Designing a helical minibinder for Hcp1

The target is a type VI secretion system effector of the Hcp1 family, and the sequence used may be one domain of it. The site spans a helix, neighbouring strands and several loops.

Target sequence: MAQDTFIKINGCDGESQDASHLNEIDVIGWRWKISQDSTMMAGSGGGAGKASVSDLEFTHKLDRASPNLAKYCFTGKHVDQVKLTVRKAGGMPFEYLKITMYDVIITQVEPIGGGDECHEDVHLSFSTMKHEYFVQNALGGSGGAVTATLYIKNNTTN

Starting minibinder, 94 residues: SEEEKEAEQEIQAFGVFLMDFNKMLKKILEELGNEKQVEKFLELIKDELEEVLEVYEEAAQKNSLKLYKKAAKKREKFQVKAVKEYEKHIRENQ

Predicted starting complex, target first:
């Protein structure tokens, strides 16, 4: 299935020419994971192990955003919001996944050369992630959303 | 346009610069075996590196070839100083 992926980072305009995502960063690939240690061997009275959450990692072609990403990473600049959008391409295009991250720091920027073009790996750390999955209805439009919000900060003493 | 192509070339040069700088830091760690020594080196050059990054940031935000060329000149000056500081740092801490 063909997909278009965009990431919007304020102050780090990319080169997307998409009408709905103009000047966003064209994402080649991305990953994010939640993992849980297996502690089920501790029996029914034991708790689950600790969940762990990675930074969100993405790859893009070295582009106009790259100097800004590098500066933000080097200085530890906080970005209020970063939004990743995944769209099903083809005859009935549909944005089925939106990931919004809050209080973001760019923790790694790694340019990678050696081919026909340079790519760049970027890591994002965040305090909160909003994960929205949209269902396409029979007419090709939105049939509703399933939303999950994950709070990653340890600051829960309030 | 020809200005757009030249700006792309300056972005590529920036990418190469970052790759070379990362290699320099890796060499410091490899030669001196101590992350503290990488931190000390970064403190010596961080203000000038930040100045280079700031002009590149402005060039990208304004999409300005003139600013990219200004950033490239600052980068070249920084690279000369960074190599000298690197060599001195290795020599004095080996």
């Amino acid at each position: 299935m063909a997909q278009d992926t965009f990431i919007k980072i304020n102050g780090c305009d990319g080169e997307s020419q998409d009408a709905s995502h103009l000047n966003e960063i064209d994402v080649i690939g991305w990953r994010w994971k939640i993992s849980q240690d297996s502690t089920m061997m501790a029996g029914s009275g034991g708790g689950a192990g600790k969940a762990s959450v990675s930074d969100l990692e993405f790859t893009h072609k070295l582009d106009r955003a790259s100097p800004n990403l590098a500066k933000y990473c080097f200085t530890g600049k906080h970005v209020d919001q970063v939004k990743l959008t995944v769209r099903k391409a083809g005859g009935m295009p549909f944005e089925y996944l939106k990931i919004t991250m809050y209080d973001v720091i760019i923790t790694q920027v790694e340019p990678i050369g050696g081919g026909d073009e340079c790519h760049e790996d970027v890591h994002l750390s965040f305090s909160t992630m909003k994960h929205e999955y949209f269902v396409q209805n029979a007419l090709g439009g939105s049939g509703g959303a399933v939303t999950a919000t994950l709070y990653i900060k340890n600051n829960t003493t309030n | 346009s020809e200005e757009e192509k030249e700006a792309e070339q300056e972005i590529q040069a920036f990418g190469v610069f970052l790759m070379d700088f990362n290699k320099m830091l890796k060499k410091i760690l490899e030669e001196l075996g101590n992350e503290k020594q990488v931190e000390k080196f970064l403190e010596l050059i961080k203000d000038e590196l930040e100045e280079v990054l700031e002009v590149y940031e402005e060039a990208a935000q304004k999409n300005s070839l003139k600013l990219y060329k200004k950033a490239a000149k600052k980068r070249e000056k920084f690279q000369v100083k960074a190599v000298k500081e690197y060599e001195k740092h290795i020599r004095e801490n080996q």

On the target, the helix presents P67, N68, A70, K71, F74 and T75. The strands supply V109 to I112 and E120, and the loops add D13, E15, L62 to R64, G113 and C118.

All structures here are generated by computer, and effects on binding are predicted from them rather than measured. Every replacement is in the binder. Each variant is made from and compared with the baseline, the best design so far, which is initially the starting design.

Problem. Where does a variant with E to D at position 54 and Y to F at position 56 stand against the baseline?

Solution. Behind it in predicted binding. On the binder's second helix, E54 rests against target K71, and Y56 grazes target P67. Aspartate shortens the reach toward the lysine, and phenylalanine lacks a hydroxyl. Either could matter, but the variant has no reliably modelled placement to inspect.

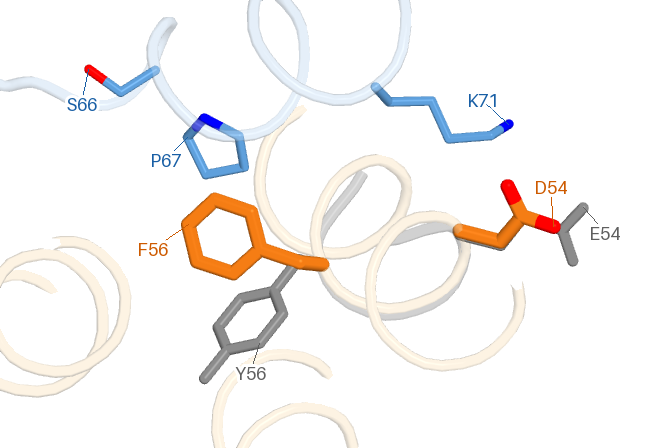
E to D at position 54 and Y to F at position 56 are overlaid on the baseline pose, with old side chains gray, new ones orange and target S66, P67 and K71 blue. Here and below, any dashes link polar atoms that lie close in one sampled model; some don't hold up in repeat predictions, and the text doesn't count them.

Problem. True or false: I to L at position 11 with M to I at position 19 costs binding.

Solution. False; predicted binding improves, and this becomes the baseline. On the first helix, L11 keeps isoleucine's contacts with target L62 and D63 and adds P67, perhaps because leucine branches farther from the backbone. Position 19 keeps target P111 but gives up I112 and G113. Elsewhere, binder Y56 and E57 settle against target P67 and N68 respectively, while binder A60 loses its backbone hydrogen bond to target R64. Neither replacement can be credited alone.

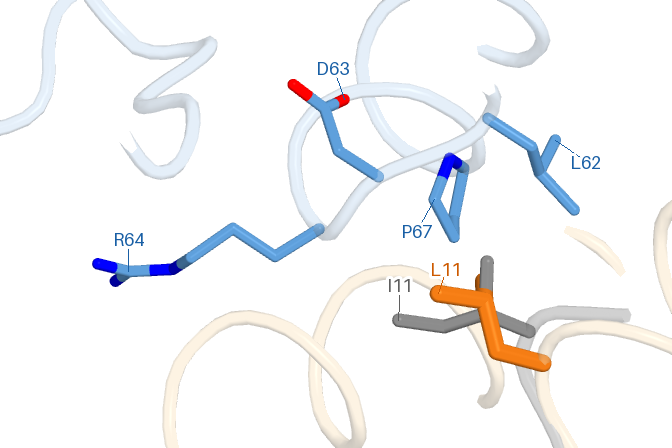
I to L at position 11 is shown with target L62, D63, R64 and P67.

Problem. Would I to F at position 19 with L to A at position 53 be expected to raise or lower binding?

Solution. Lower it greatly, most likely. In the baseline, I19 meets target P111, and L53 lies against target A70, K71 and F74. Alanine may leave a hollow there, and phenylalanine may crowd the strand, though no dependable complex emerges to confirm either idea.

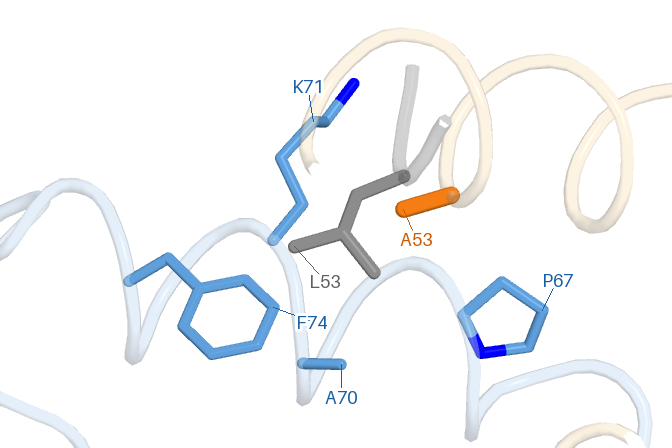
L to A at position 53 is shown with target P67, A70, K71 and F74.

Problem. Where does F to L at position 14 with D to E at position 47 leave the binder?

Solution. Far behind the baseline in predicted binding, with its placement uncertain. Binder F14 covers target P67 and A70, whereas D47 on the second helix has no lasting contact. Losing a broad ring over this nonpolar patch is the likelier cause, although it is not tested alone.

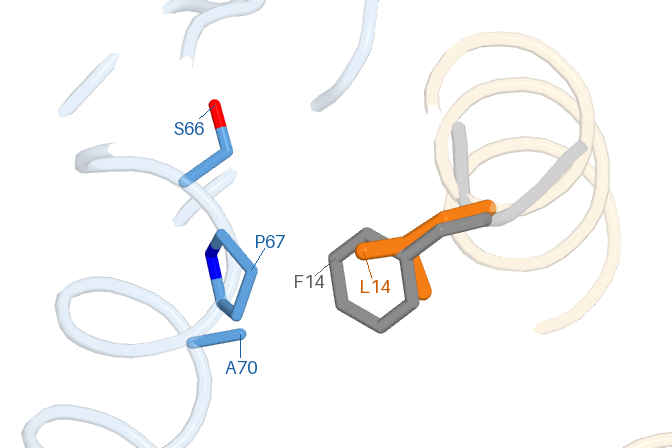
F to L at position 14 appears beside target S66, P67 and A70.

Problem. True or false: L to D at position 18 with L to W at position 42 costs binding.

Solution. True; the predicted loss is large, and no convincing bound arrangement results. Binder L18 sits on target P111, where burying a charged aspartate would probably be costly. Binder L42 only brushes target F74, and a bulky tryptophan might fit poorly there.

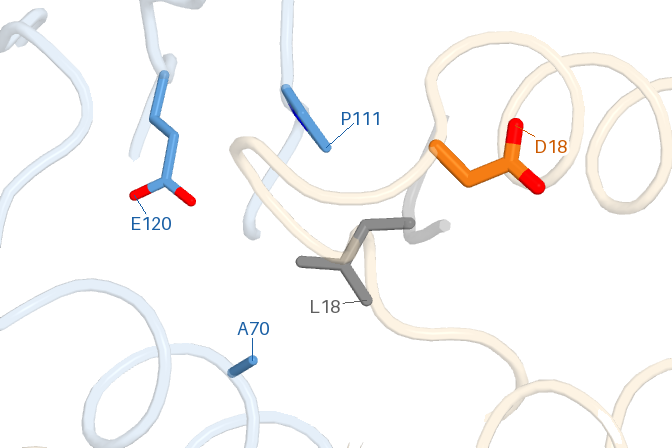
L to D at position 18 is overlaid on the baseline pose near target A70, P111 and E120.

Problem. Should L to F at position 11 with Q to D at position 61 raise or lower binding?

Solution. Lower it, by prediction. Binder L11 nestles among target L62, D63 and P67, where a ring may be too large. Binder Q61 lightly touches target G11, R64 and N68, which the shorter aspartate may not reach. The variant's own contacts remain unresolved.

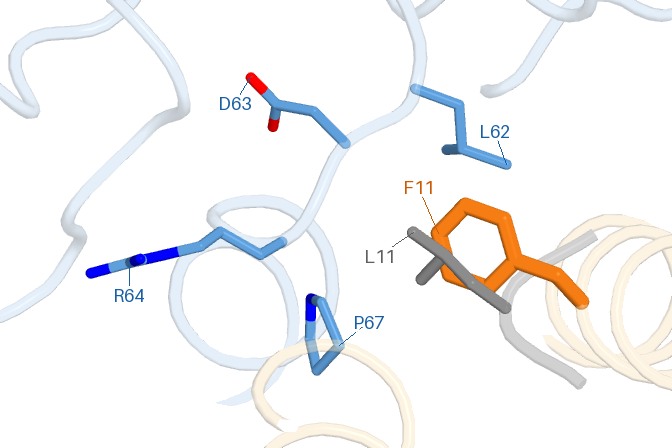
L to F at position 11 appears among target L62, D63, R64 and P67.

Problem. How does a variant with E to S at position 50 and Y to L at position 56 compare with the baseline?

Solution. It falls far behind in predicted binding and cannot be placed with confidence. Binder E50 lies along target F74 and T75, and binder Y56 against target P67. Both new side chains are smaller, so the second helix plausibly covers less of the target helix.

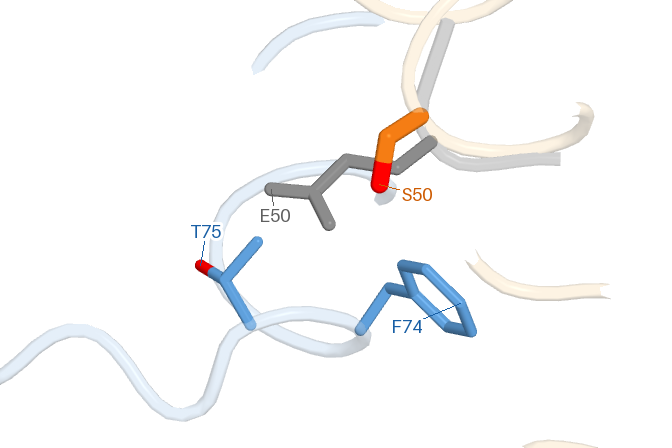
E to S at position 50 is shown with target F74 and T75.

Problem. True or false: I to M at position 19 with A to W at position 60 costs binding.

Solution. True; computed binding drops sharply, leaving no trustworthy pose. Binder I19 touches target P111, as methionine does in the starting design. Suspicion therefore falls on position 60, where alanine sits against target R64 and P67 and may leave no room for tryptophan.

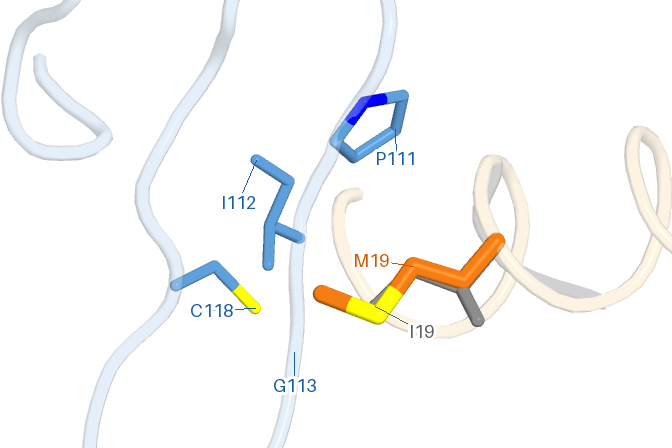
I to M at position 19 is overlaid on the baseline pose near target P111, I112, G113 and C118.

Problem. Would F to A at position 14 with L to F at position 53 be expected to raise or lower binding?

Solution. Lower it, and probably by a lot. Binder F14 covers target P67 and A70, beside the patch of A70, K71 and F74 under binder L53. Adding a ring on one helix apparently cannot make up for removing one from the other, although the variant's geometry is uncertain.

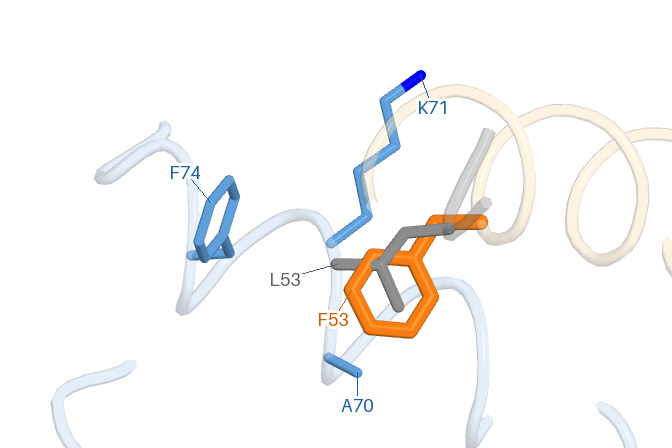
L to F at position 53 appears beside target A70, K71 and F74.

Problem. Where does the variant with E to R at position 8 stand against the baseline?

Solution. Far ahead in predicted binding, so it becomes the baseline. E8, on the first helix, has no stable contact, and in the starting design it lies near the similarly charged target E15. R8 forms a salt bridge with E15, probably turning repulsion into attraction. Hydrogen bonds also appear from binder Q12 to the target C118 backbone, binder E57 to target N68, and the binder Q61 backbone to target R64. This replacement earns the credit alone.

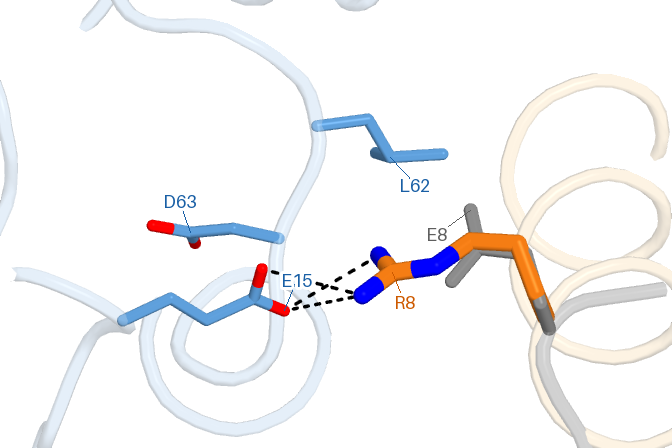
E to R at position 8 is shown with target E15, L62 and D63.

Problem. True or false: L to I at position 11 with G to R at position 15 costs binding.

Solution. True; much of the predicted binding is lost, and the binder finds no reliable seat. Isoleucine may forfeit leucine's reach to target P67. Binder G15 skims target L62, P111 and C118, so a long, charged arginine may collide with that surface.

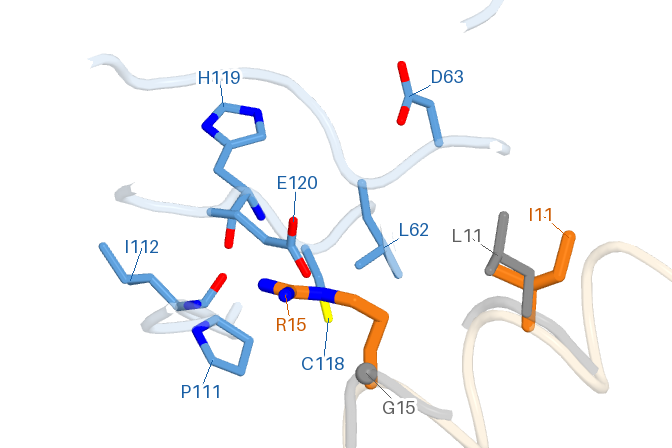
L to I at position 11 and G to R at position 15 are overlaid on the baseline pose near target L62, D63, P111 and C118.

Problem. Should Q to Y at position 12 raise or lower binding?

Solution. Lower it, according to the prediction. Binder Q12 hydrogen bonds to the target C118 backbone, whereas tyrosine leans on target E117. The backbone bond from binder Q61 to target R64 also disappears. The new packing seems a poor exchange for these polar contacts.

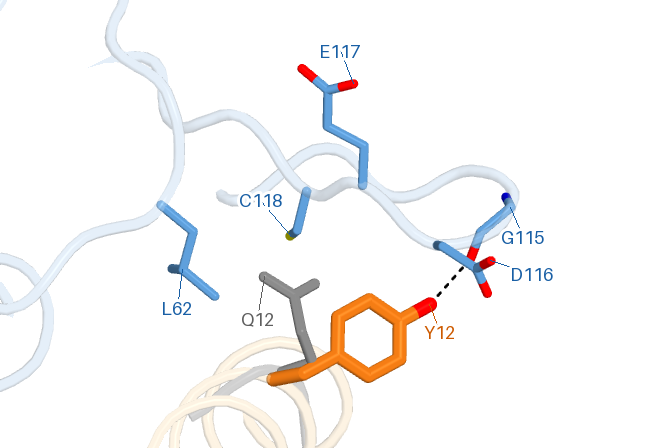
Q to Y at position 12 appears beside target L62 and G115 to C118.

Problem. Where does I to M at position 19 with L to K at position 42 leave the binder?

Solution. Ahead in predicted binding, and both replacements enter the baseline. Position 19 keeps target P111 and trades I112 for G113. K42 rests on target F74, which leucine hardly reaches, perhaps using its long hydrocarbon stem. Binder L18 also gains contact with target A70. The two replacements' contributions cannot be separated.

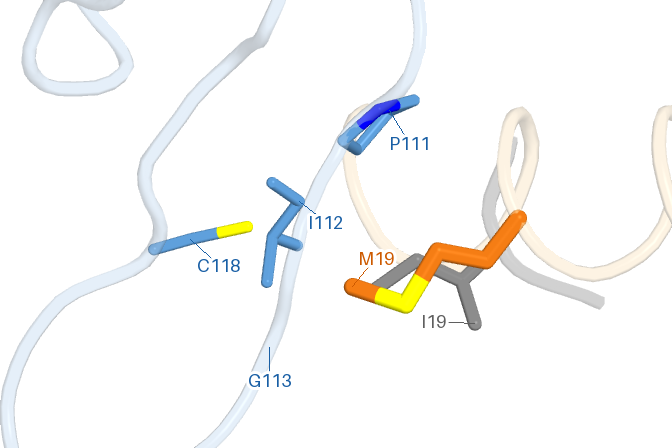
I to M at position 19 is shown with target P111, I112, G113 and C118.

Problem. True or false: L to F at position 53 with Q to R at position 61 costs binding.

Solution. True; predicted binding falls. F53 keeps leucine's contacts with target A70, K71 and F74. In this baseline, Q61 hydrogen bonds to target R64, N68 and the D13 backbone, but R61 holds no steady contact. Binder E57 also loses its hydrogen bond to target N68 and salt bridge with K71. The broken polar network is a plausible cause, though either replacement could contribute.

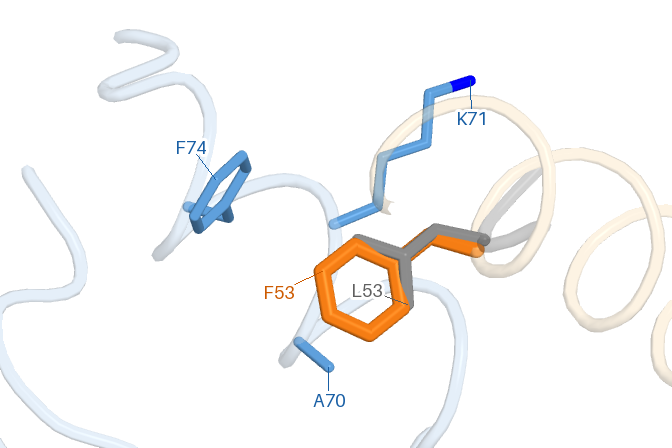
L to F at position 53 is shown with target A70, K71 and F74.

Problem. Would L to I at position 11 with L to A at position 53 be expected to raise or lower binding?

Solution. Lower it steeply, most likely. Binder L11 fits against target L62, D63 and P67, and binder L53 against A70, K71 and F74. Reshaping one and shortening the other probably loosens both patches, though no credible pose is available to show it.

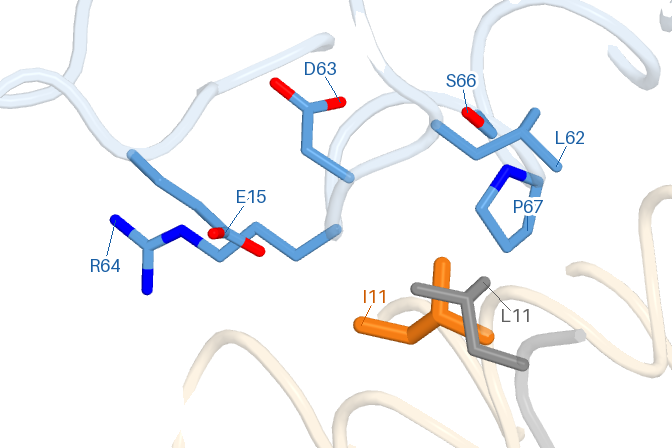
L to I at position 11 appears among target L62, D63, R64 and P67.

The best design overall is predicted to bind far better than the start. It carries E to R at position 8, I to L at position 11 and L to K at position 42, with position 19 back to methionine.

Final sequence: SEEEKEARQELQAFGVFLMDFNKMLKKILEELGNEKQVEKFKELIKDELEEVLEVYEEAAQKNSLKLYKKAAKKREKFQVKAVKEYEKHIRENQ

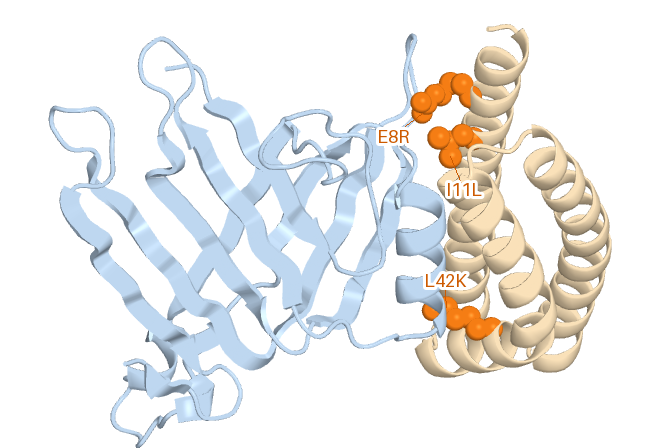
The final complex shows the target in pale blue and the binder in pale orange, with side chains that differ from the start as orange spheres.

Against this target, the predictions favor a closely fitted nonpolar centre. The binder's first helix supplies leucine at 11 for target L62 and P67, an aromatic ring at 14 for P67 and A70, and leucine at 18 and methionine or isoleucine at 19 for P111. The second supplies leucine at 53 for target A70, K71 and F74, tyrosine at 56 for P67, and long side chains at 42, 46, 49 and 50 around F74.

Around that centre, they favor complementary polar groups. The clearest case is arginine at 8 facing target E15, followed by glutamine at 12 for the C118 backbone. Glutamates at 54 and 57 pair with target K71, and glutamine at 61 engages R64 and N68. The predictions discourage an acid at 8 and tyrosine at 12. With less certainty, since these replacements come in pairs, they also discourage shrinking 14 or 53, placing an acid at 18, and adding bulk at 15 or 60.